Scientist: The target is the putative Se/S carrier protein-like domain-containing protein from Clostridia.

Target sequence: MRKKERKAVITFQNTTSAMAMEKLCKEKGISGRIIPVPRCITAGCGLAWSANPEVRFELENFMEENHIGYDQIYEIEI

Starting binder: SNEEDEEDIKNMGEEALRKNPKYYFKIFQDMLREIEEEMEEEELDEEEERRYRALRRRLKRLGKLLLKKIREILREES

Backbone model:
Amino acid sequence: MRKKERKAVITFQNTTSAMAMEKLCKEKGISGRIIPVPRCITAGCGLAWSANPEVRFELENFMEENHIGYDQIYEIEI
Amino acid sequence: SNEEDEEDIKNMGEEALRKNPKYYFKIFQDMLREIEEEMEEEELDEEEERRYRALRRRLKRLGKLLLKKIREILREES
Repeated sequence: MRKKERKAVITFQNTTSAMAMEKLCKEKGISGRIIPVPRCITAGCGLAWSANPEVRFELENFMEENHIGYDQIYEIEI
Repeated sequence: SNEEDEEDIKNMGEEALRKNPKYYFKIFQDMLREIEEEMEEEELDEEEERRYRALRRRLKRLGKLLLKKIREILREES
């Protein structure tokens, strides 16, 4: 059994927005990965981005600057 | 849902797909690879495993829908 870790989890308005996140993060070398939306979250398109909480505000600014249609940002153990 | 996935693919811009169709398909492949790697590398509990398997199936279906749209677009161009 793995230990859960606290992560910044970002949900998206639609699949296209999640794709944009994957594309831009890979292009810019920004760490994180696509995960299924965790059980405790019932919003968005079912795709989420998981990243270190330490960069949460940088990710928020990044998404706003690049017009990524995210839904919400959560900090939760997963 | 299946209907949301089909609508997302239908609404993807034809001009962007005509410009670089392989690139957009690669984004789905990368997302699928990341999900599969997490499933192999992490000791997911039963509930997490179910969510990951469901997303894997969804990404495979989305990839097939995207390929179908790309083939239709390229056929019209030739």

Colleague: The structures and the effects of each replacement are computed predictions, not measurements.

Scientist: The first round changes binder glutamate 43 to glycine. What happens?

Colleague: Computed binding stays level, so the starting design remains the baseline. With or without its side chain, this loop residue only grazes target Met1 and Arg2, which suggests it has little to lose.

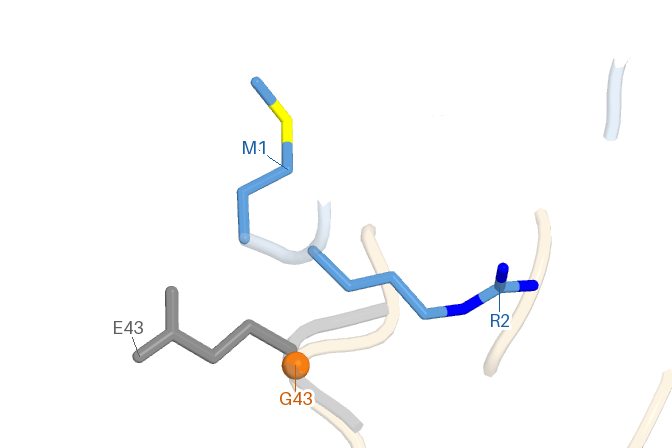
Glutamate 43 to glycine, with the old residue in gray, the new in orange, and target Met1 and Arg2 in blue. Dashes in these pictures mark polar contacts in a single prediction; the text follows the consensus of the predictions, so the two can differ.

Scientist: What about tyrosine 23 to arginine, with glutamate 43 to aspartate?

Colleague: Predicted affinity hardly moves, and neither is kept. In helix 3, binder Arg23 still rests against target Lys23 and trades tyrosine's hydrogen bond to target Glu27 for a salt bridge. Binder Asp43 hydrogen-bonds to the backbone of target Met1. Such polar contacts compete with water, perhaps cancelling their benefit.

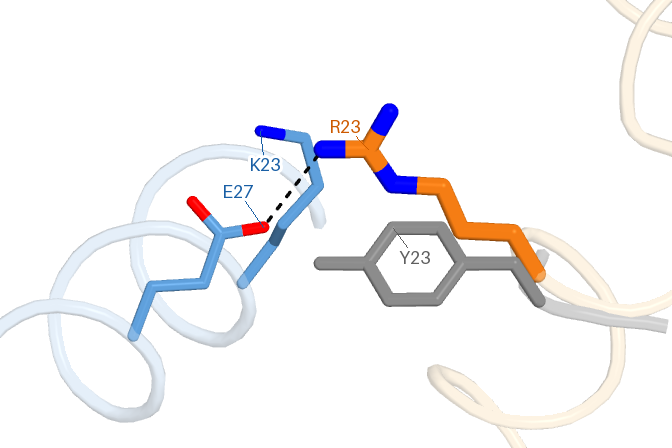
Tyrosine 23 to arginine, beside target Lys23 and Glu27.

Scientist: And glutamate 34 to aspartate, with tyrosine 52 to tryptophan?

Colleague: The modelled interaction gets weaker, so the baseline stands. In helix 3, the shorter Asp34 keeps the salt bridge to target Lys26 but loses a hydrogen bond to the backbone of target Ile34. In helix 4, Trp52 covers target Ile35 as well as Pro36, while the binder's own Ile35 loses its packing. The larger ring may crowd that patch, though the two effects aren't separated.

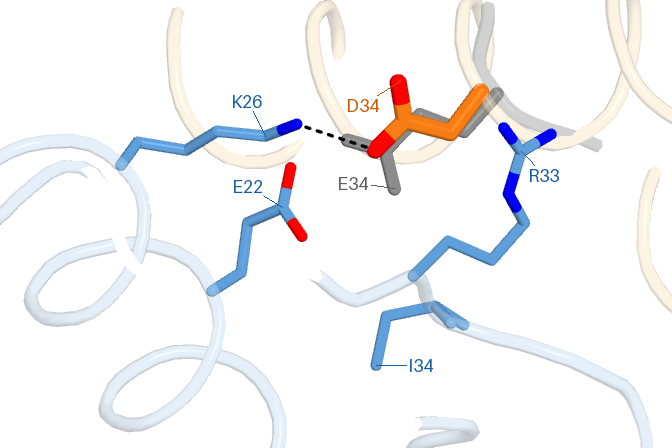
Glutamate 34 to aspartate, near target Glu22, Lys26, Arg33 and Ile34.

Scientist: Next is glutamate 38 to threonine.

Colleague: That comes out ahead in the prediction and becomes the baseline. This helix 3 position exchanges a salt bridge with target Arg33 for a hydrogen bond, and now sits against target Pro36. Threonine's hydroxyl and methyl groups plausibly suit that mixed polar and nonpolar spot. Elsewhere, binder Tyr24 meets target Met19, while binder Glu34 loses its bridge to target Lys26.

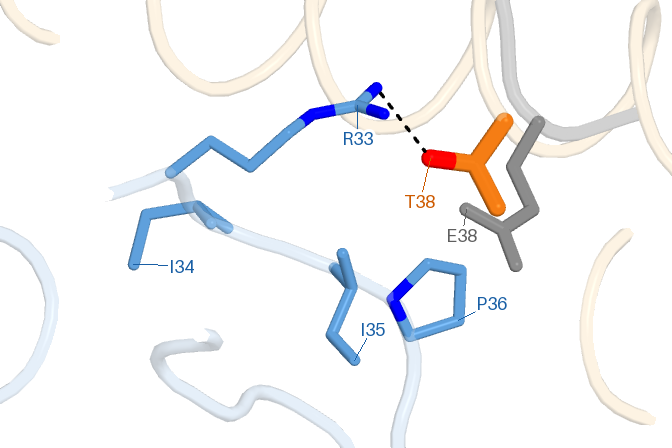
Glutamate 38 to threonine near target Arg33 and Pro36, with the old binder laid onto the new pose.

Scientist: How about phenylalanine 28 to isoleucine, with glutamate 34 to aspartate?

Colleague: Computed binding goes up, and both carry forward. In helix 3, Ile28 lies against target Met19 as phenylalanine does, and Asp34 recovers the bridge to target Lys26 while giving up the bond to target Ile34. The binder repositions, bringing its Met12 against target Thr16 and its Glu47 against target Arg39. The gain may reflect this overall fit, and neither replacement can claim it alone.

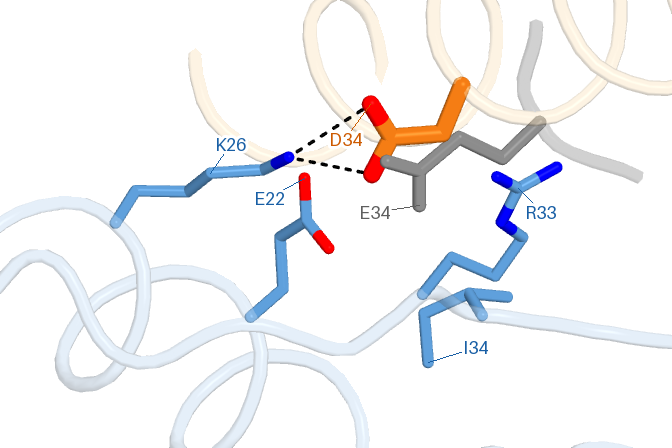
Glutamate 34 to aspartate, with target Glu22, Lys26, Arg33 and Ile34.

Scientist: What if the charge flips, aspartate 34 to lysine?

Colleague: The prediction is about even, so aspartate stays. Binder Asp34 pairs with target Lys26 but lies near the negative target Glu22. Lysine pairs with that glutamate instead, and binder Asp30 takes over target Lys26. With both charges available, this patch seems to accept either arrangement.

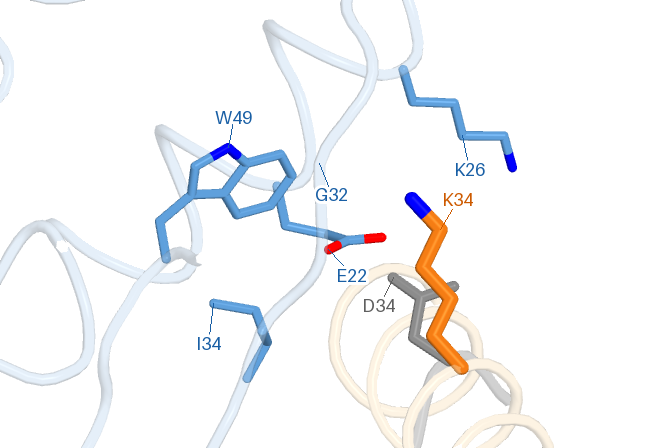
Aspartate 34 to lysine, near target Glu22, Lys26 and Ile34.

Scientist: Then isoleucine 27 to aspartate, with arginine 58 to leucine?

Colleague: This pair is expected to reduce affinity sharply and is dropped. Ile27 in helix 3 nestles against target Met19, Glu22 and Lys23. Aspartate bridges to target Lys26, but keeps only the glutamate of those three, placing like charges together. In helix 4, leucine cannot make Arg58's hydrogen bonds to target Thr15 and the backbone of target Cys45. The binder also shifts, and either loss could be responsible.

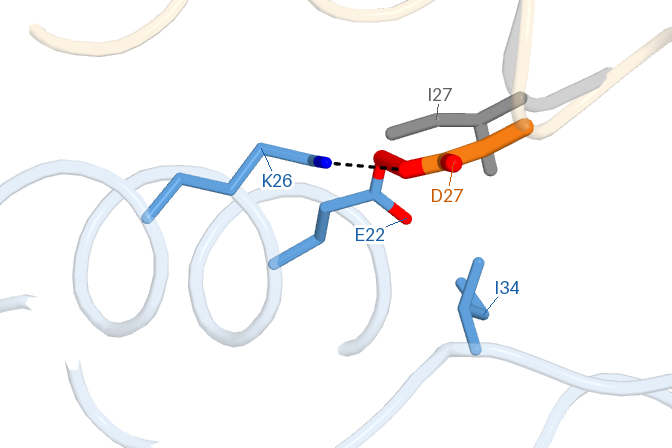
Isoleucine 27 to aspartate near target Glu22, Lys26 and Ile34, with the old binder laid onto the new pose.

Scientist: What comes of methionine 12 to phenylalanine and leucine 44 to glutamate?

Colleague: Computed binding goes down, so neither stays. In helix 1, Phe12 retains contact with target Thr16 and Met19, and loop residue 44 still only brushes target Arg2. Farther off, binder Glu48 switches from target Arg2 to Arg39, and binder Arg51 leaves target Pro36. The replaced residues' own contacts don't explain the decline.

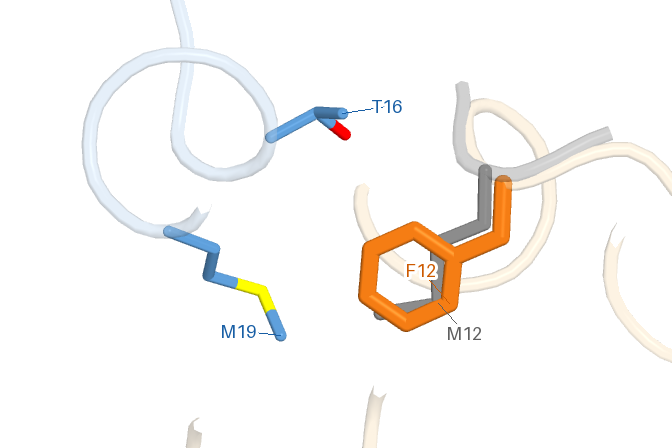
Methionine 12 to phenylalanine, beside target Thr16 and Met19.

Scientist: And glutamate 47 to aspartate?

Colleague: No real change in affinity is expected, and the baseline holds. This helix 4 residue goes from leaning on target Arg39 to forming a salt bridge with it, while binder Met12 leaves target Thr16. Again, an added charge pair brings no net advantage.

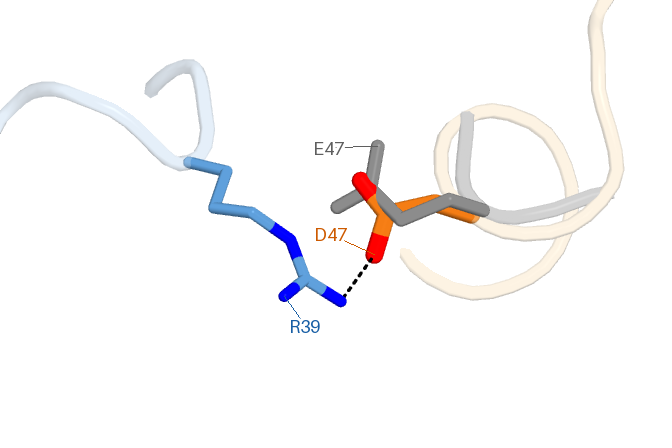
Glutamate 47 to aspartate, beside target Arg39.

Scientist: This round has lysine 22 to tyrosine and leucine 65 to alanine.

Colleague: The modelled interaction gets stronger, making this the baseline. Neither binder position, in helices 3 and 4 respectively, touches the target consistently before or after. Binder Arg51 moves its packing from target Arg39 to Pro38. An indirect effect on the helices is possible, but the contacts reveal neither the cause nor which replacement matters.

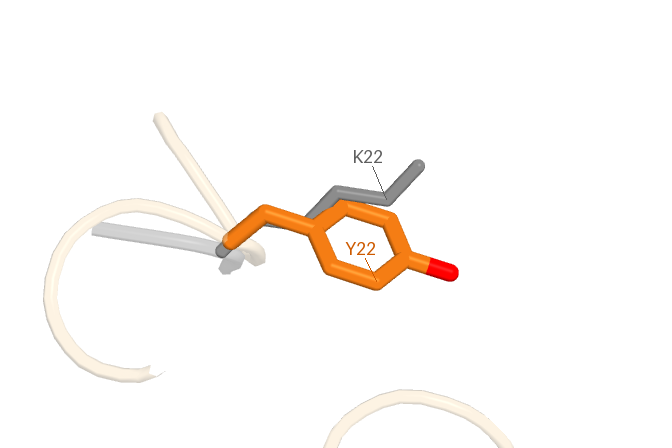
Lysine 22 to tyrosine, with no target residue close enough to draw.

Scientist: What about tyrosine 23 to alanine, with isoleucine 28 to leucine?

Colleague: They roughly tie with the baseline in the prediction and aren't adopted. Binder Ala23 no longer reaches target Lys23, while Leu28 maintains the packing against target Met19. The ring at 23 looks dispensable, at least in this combination.

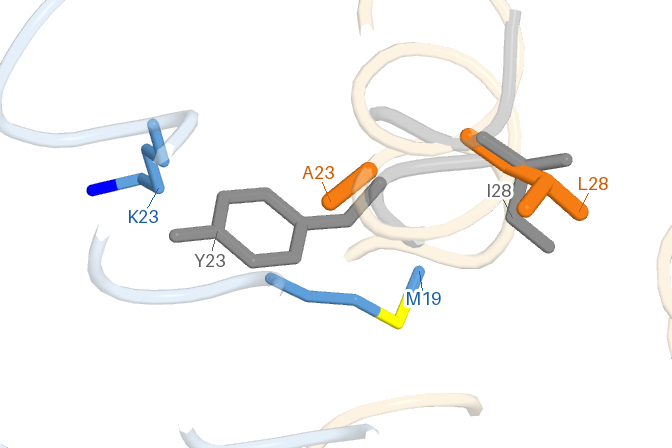
Isoleucine 28 to leucine and tyrosine 23 to alanine, with target Met19 and Lys23.

Scientist: And aspartate 34 to asparagine, with leucine 55 to histidine?

Colleague: That design comes out behind in the prediction and is set aside. Binder Asn34 hydrogen-bonds to target Glu22 in place of the bridge to target Lys26, and binder Met31 loses target Met19. In helix 4, His55 still meets target Pro36 and Leu47. Its bulky polar ring may suit that nonpolar surface poorly, though its effect isn't isolated.

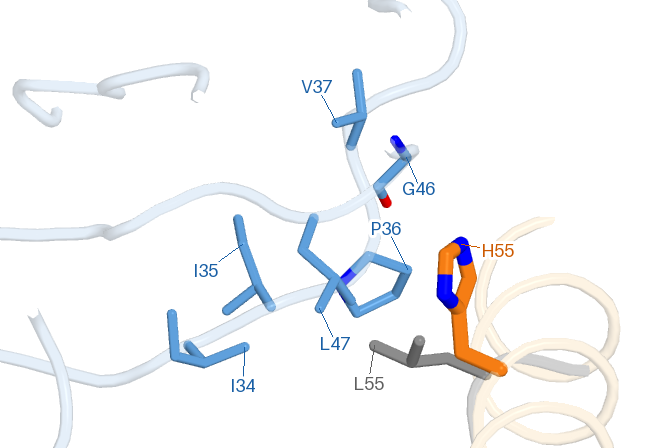
Leucine 55 to histidine, near target Pro36, Val37 and Leu47.

Scientist: What does glutamate 43 to lysine do?

Colleague: Computed binding is much the same, so glutamate remains. The binder loop loses a hydrogen bond from its backbone to target Arg2, leaving only a glancing contact. Together with glycine and aspartate, this suggests a permissive position.

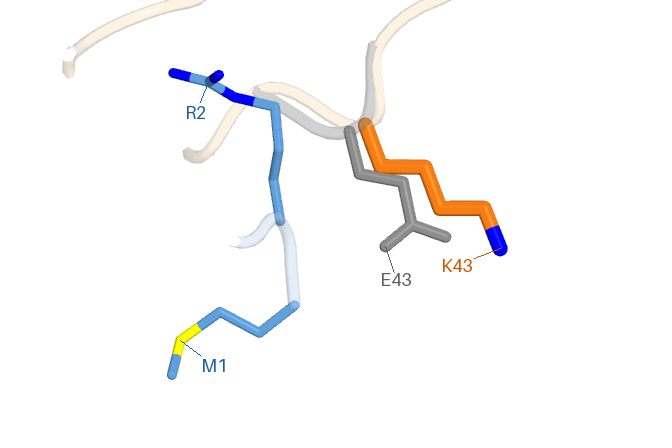
Glutamate 43 to lysine, beside target Met1 and Arg2.

Scientist: Next, aspartate 34 to threonine and leucine 55 to serine.

Colleague: The modelled interaction holds steady, and the baseline is unchanged. Binder Thr34 rests against target Arg33 and Ile34 with no salt bridge, while Ser55 keeps target Pro36 but loses target Leu47. A small polar residue is thus tolerated at 55 in this pairing, so polarity alone is unlikely to explain the histidine round.

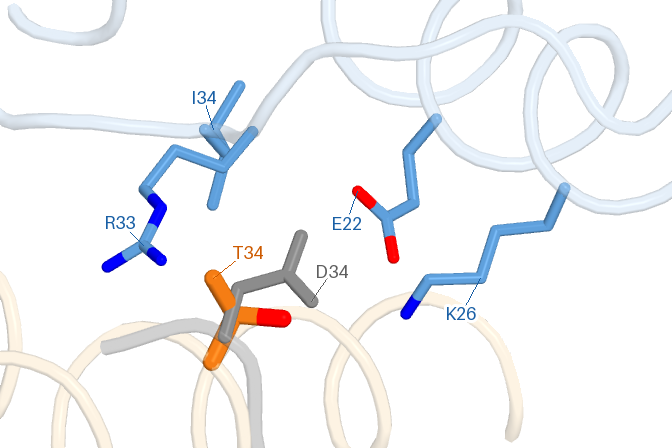
Aspartate 34 to threonine, near target Glu22, Lys26, Arg33 and Ile34.

Scientist: How do aspartate 30 to tyrosine and aspartate 34 to glutamate fare?

Colleague: Predicted affinity is similar, and neither is retained. In helix 3, Tyr30 removes a negative charge beside target Glu22 but scarcely reaches it. Binder Glu34 bonds to the backbone of target Ile34 and loses target Lys26. These gains and losses may offset each other.

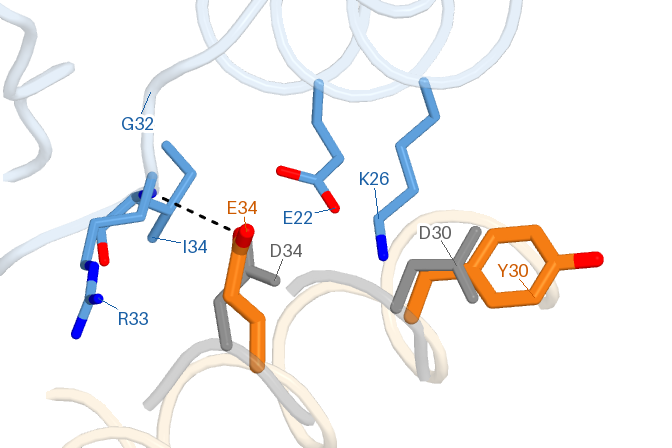
Aspartate 34 to glutamate and aspartate 30 to tyrosine, near target Glu22, Lys26 and Ile34.

Scientist: And aspartate 34 to glutamate alongside aspartate 45 to glutamate?

Colleague: The prediction barely distinguishes this from the baseline, which stays. Here binder Glu34 reaches both target Lys26 and the backbone of target Ile34, while loop residue Glu45 just comes within reach of target Met1 and Arg2. The extra hydrogen bond apparently adds little.

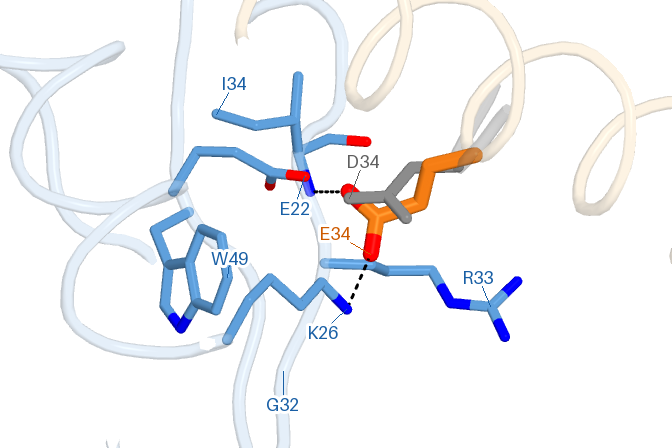
Aspartate 34 to glutamate, near target Lys26, Arg33 and Ile34.

Scientist: What about tyrosine 23 to phenylalanine?

Colleague: Affinity is expected to stay about where it is, and tyrosine is kept. Either ring lies against target Lys23. The baseline already lacks the hydrogen bond to target Glu27, so the hydroxyl probably has little to do.

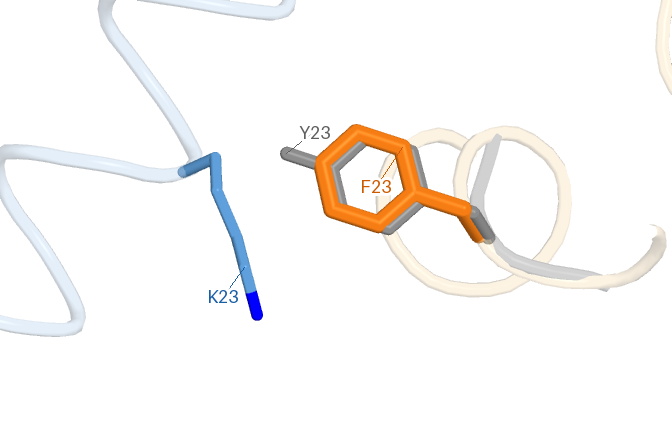
Tyrosine 23 to phenylalanine, beside target Lys23.

Scientist: And glutamate 41 to aspartate?

Colleague: Computed binding is essentially unchanged, leaving the baseline in place. The shorter helix 3 side chain loses its salt bridge to target Arg33, which suggests that pair carries little weight.

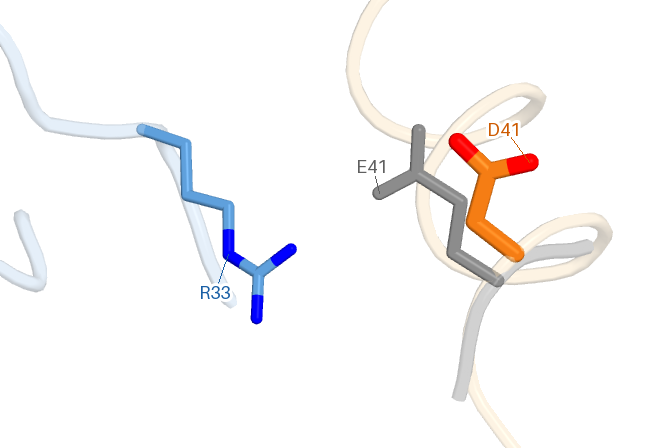
Glutamate 41 to aspartate, near target Arg33.

Scientist: What happens with aspartate 8 to glutamine and threonine 38 to glutamate?

Colleague: Together they are expected to reduce affinity, and both are discarded. In helix 1, Gln8 still touches target Thr15 but loses the hydrogen bond. Binder Glu38 forms a salt bridge with target Arg33 as binder Glu41 loses its own. This agrees with the earlier preference for threonine, although position 8 may contribute.

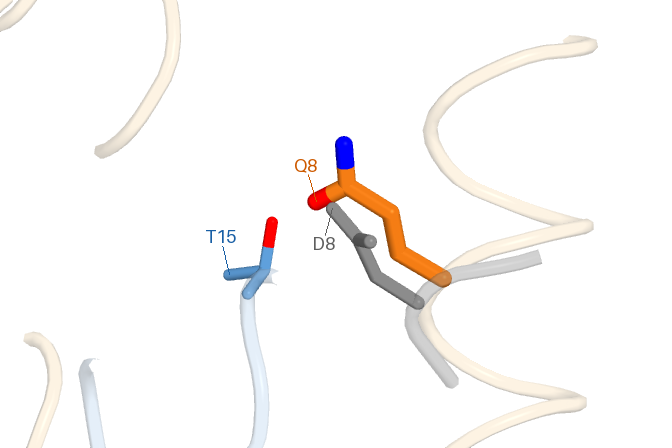
Aspartate 8 to glutamine, beside target Thr15.

Scientist: Which design is best overall?

Colleague: The baseline from round ten, which comes out far ahead of the start in the prediction and has a confidently modelled interface. It carries lysine 22 to tyrosine, phenylalanine 28 to isoleucine, glutamate 34 to aspartate, glutamate 38 to threonine and leucine 65 to alanine.

Final binder: SNEEDEEDIKNMGEEALRKNPYYYFKIIQDMLRDIEETMEEEELDEEEERRYRALRRRLKRLGKALLKKIREILREES

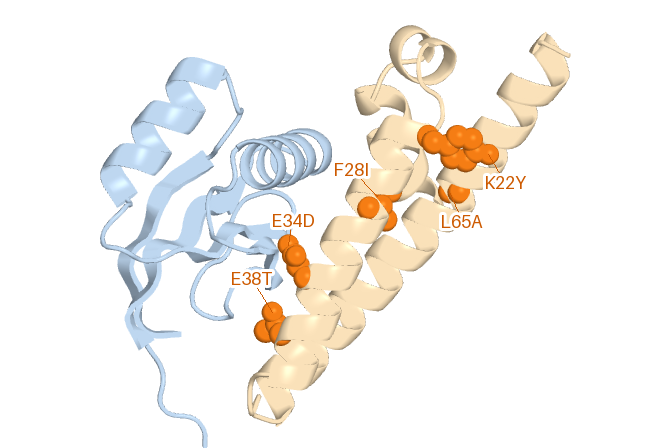
The final complex, with the target pale blue, the binder pale orange and the changed side chains as orange spheres.

Scientist: So what does this target want from a binder?

Colleague: The predictions favor nonpolar packing on two patches: binder Met12, Tyr24, Ile27, Ile28 and Met31 around target Met19, and binder Tyr52, Leu55 and the long side chain of Arg51 around target Pro36. Hydrogen bonds flank these, from binder Asp8 and Arg58 to target Thr15, and from binder Thr38 to target Arg33. That compact threonine is the only replacement shown to help alone. Binder Ile28 with Asp34, and Tyr22 with Ala65, are supported as pairs.

Binder positions 23, 34 and 43 accept varied side chains, and extra salt bridges offer little predicted gain. Above all, avoid putting an acid at binder position 27 while removing Arg58. Larger rings at 12 and 52, histidine at 55 and glutamine at 8 also deserve caution, though each appears only alongside another replacement.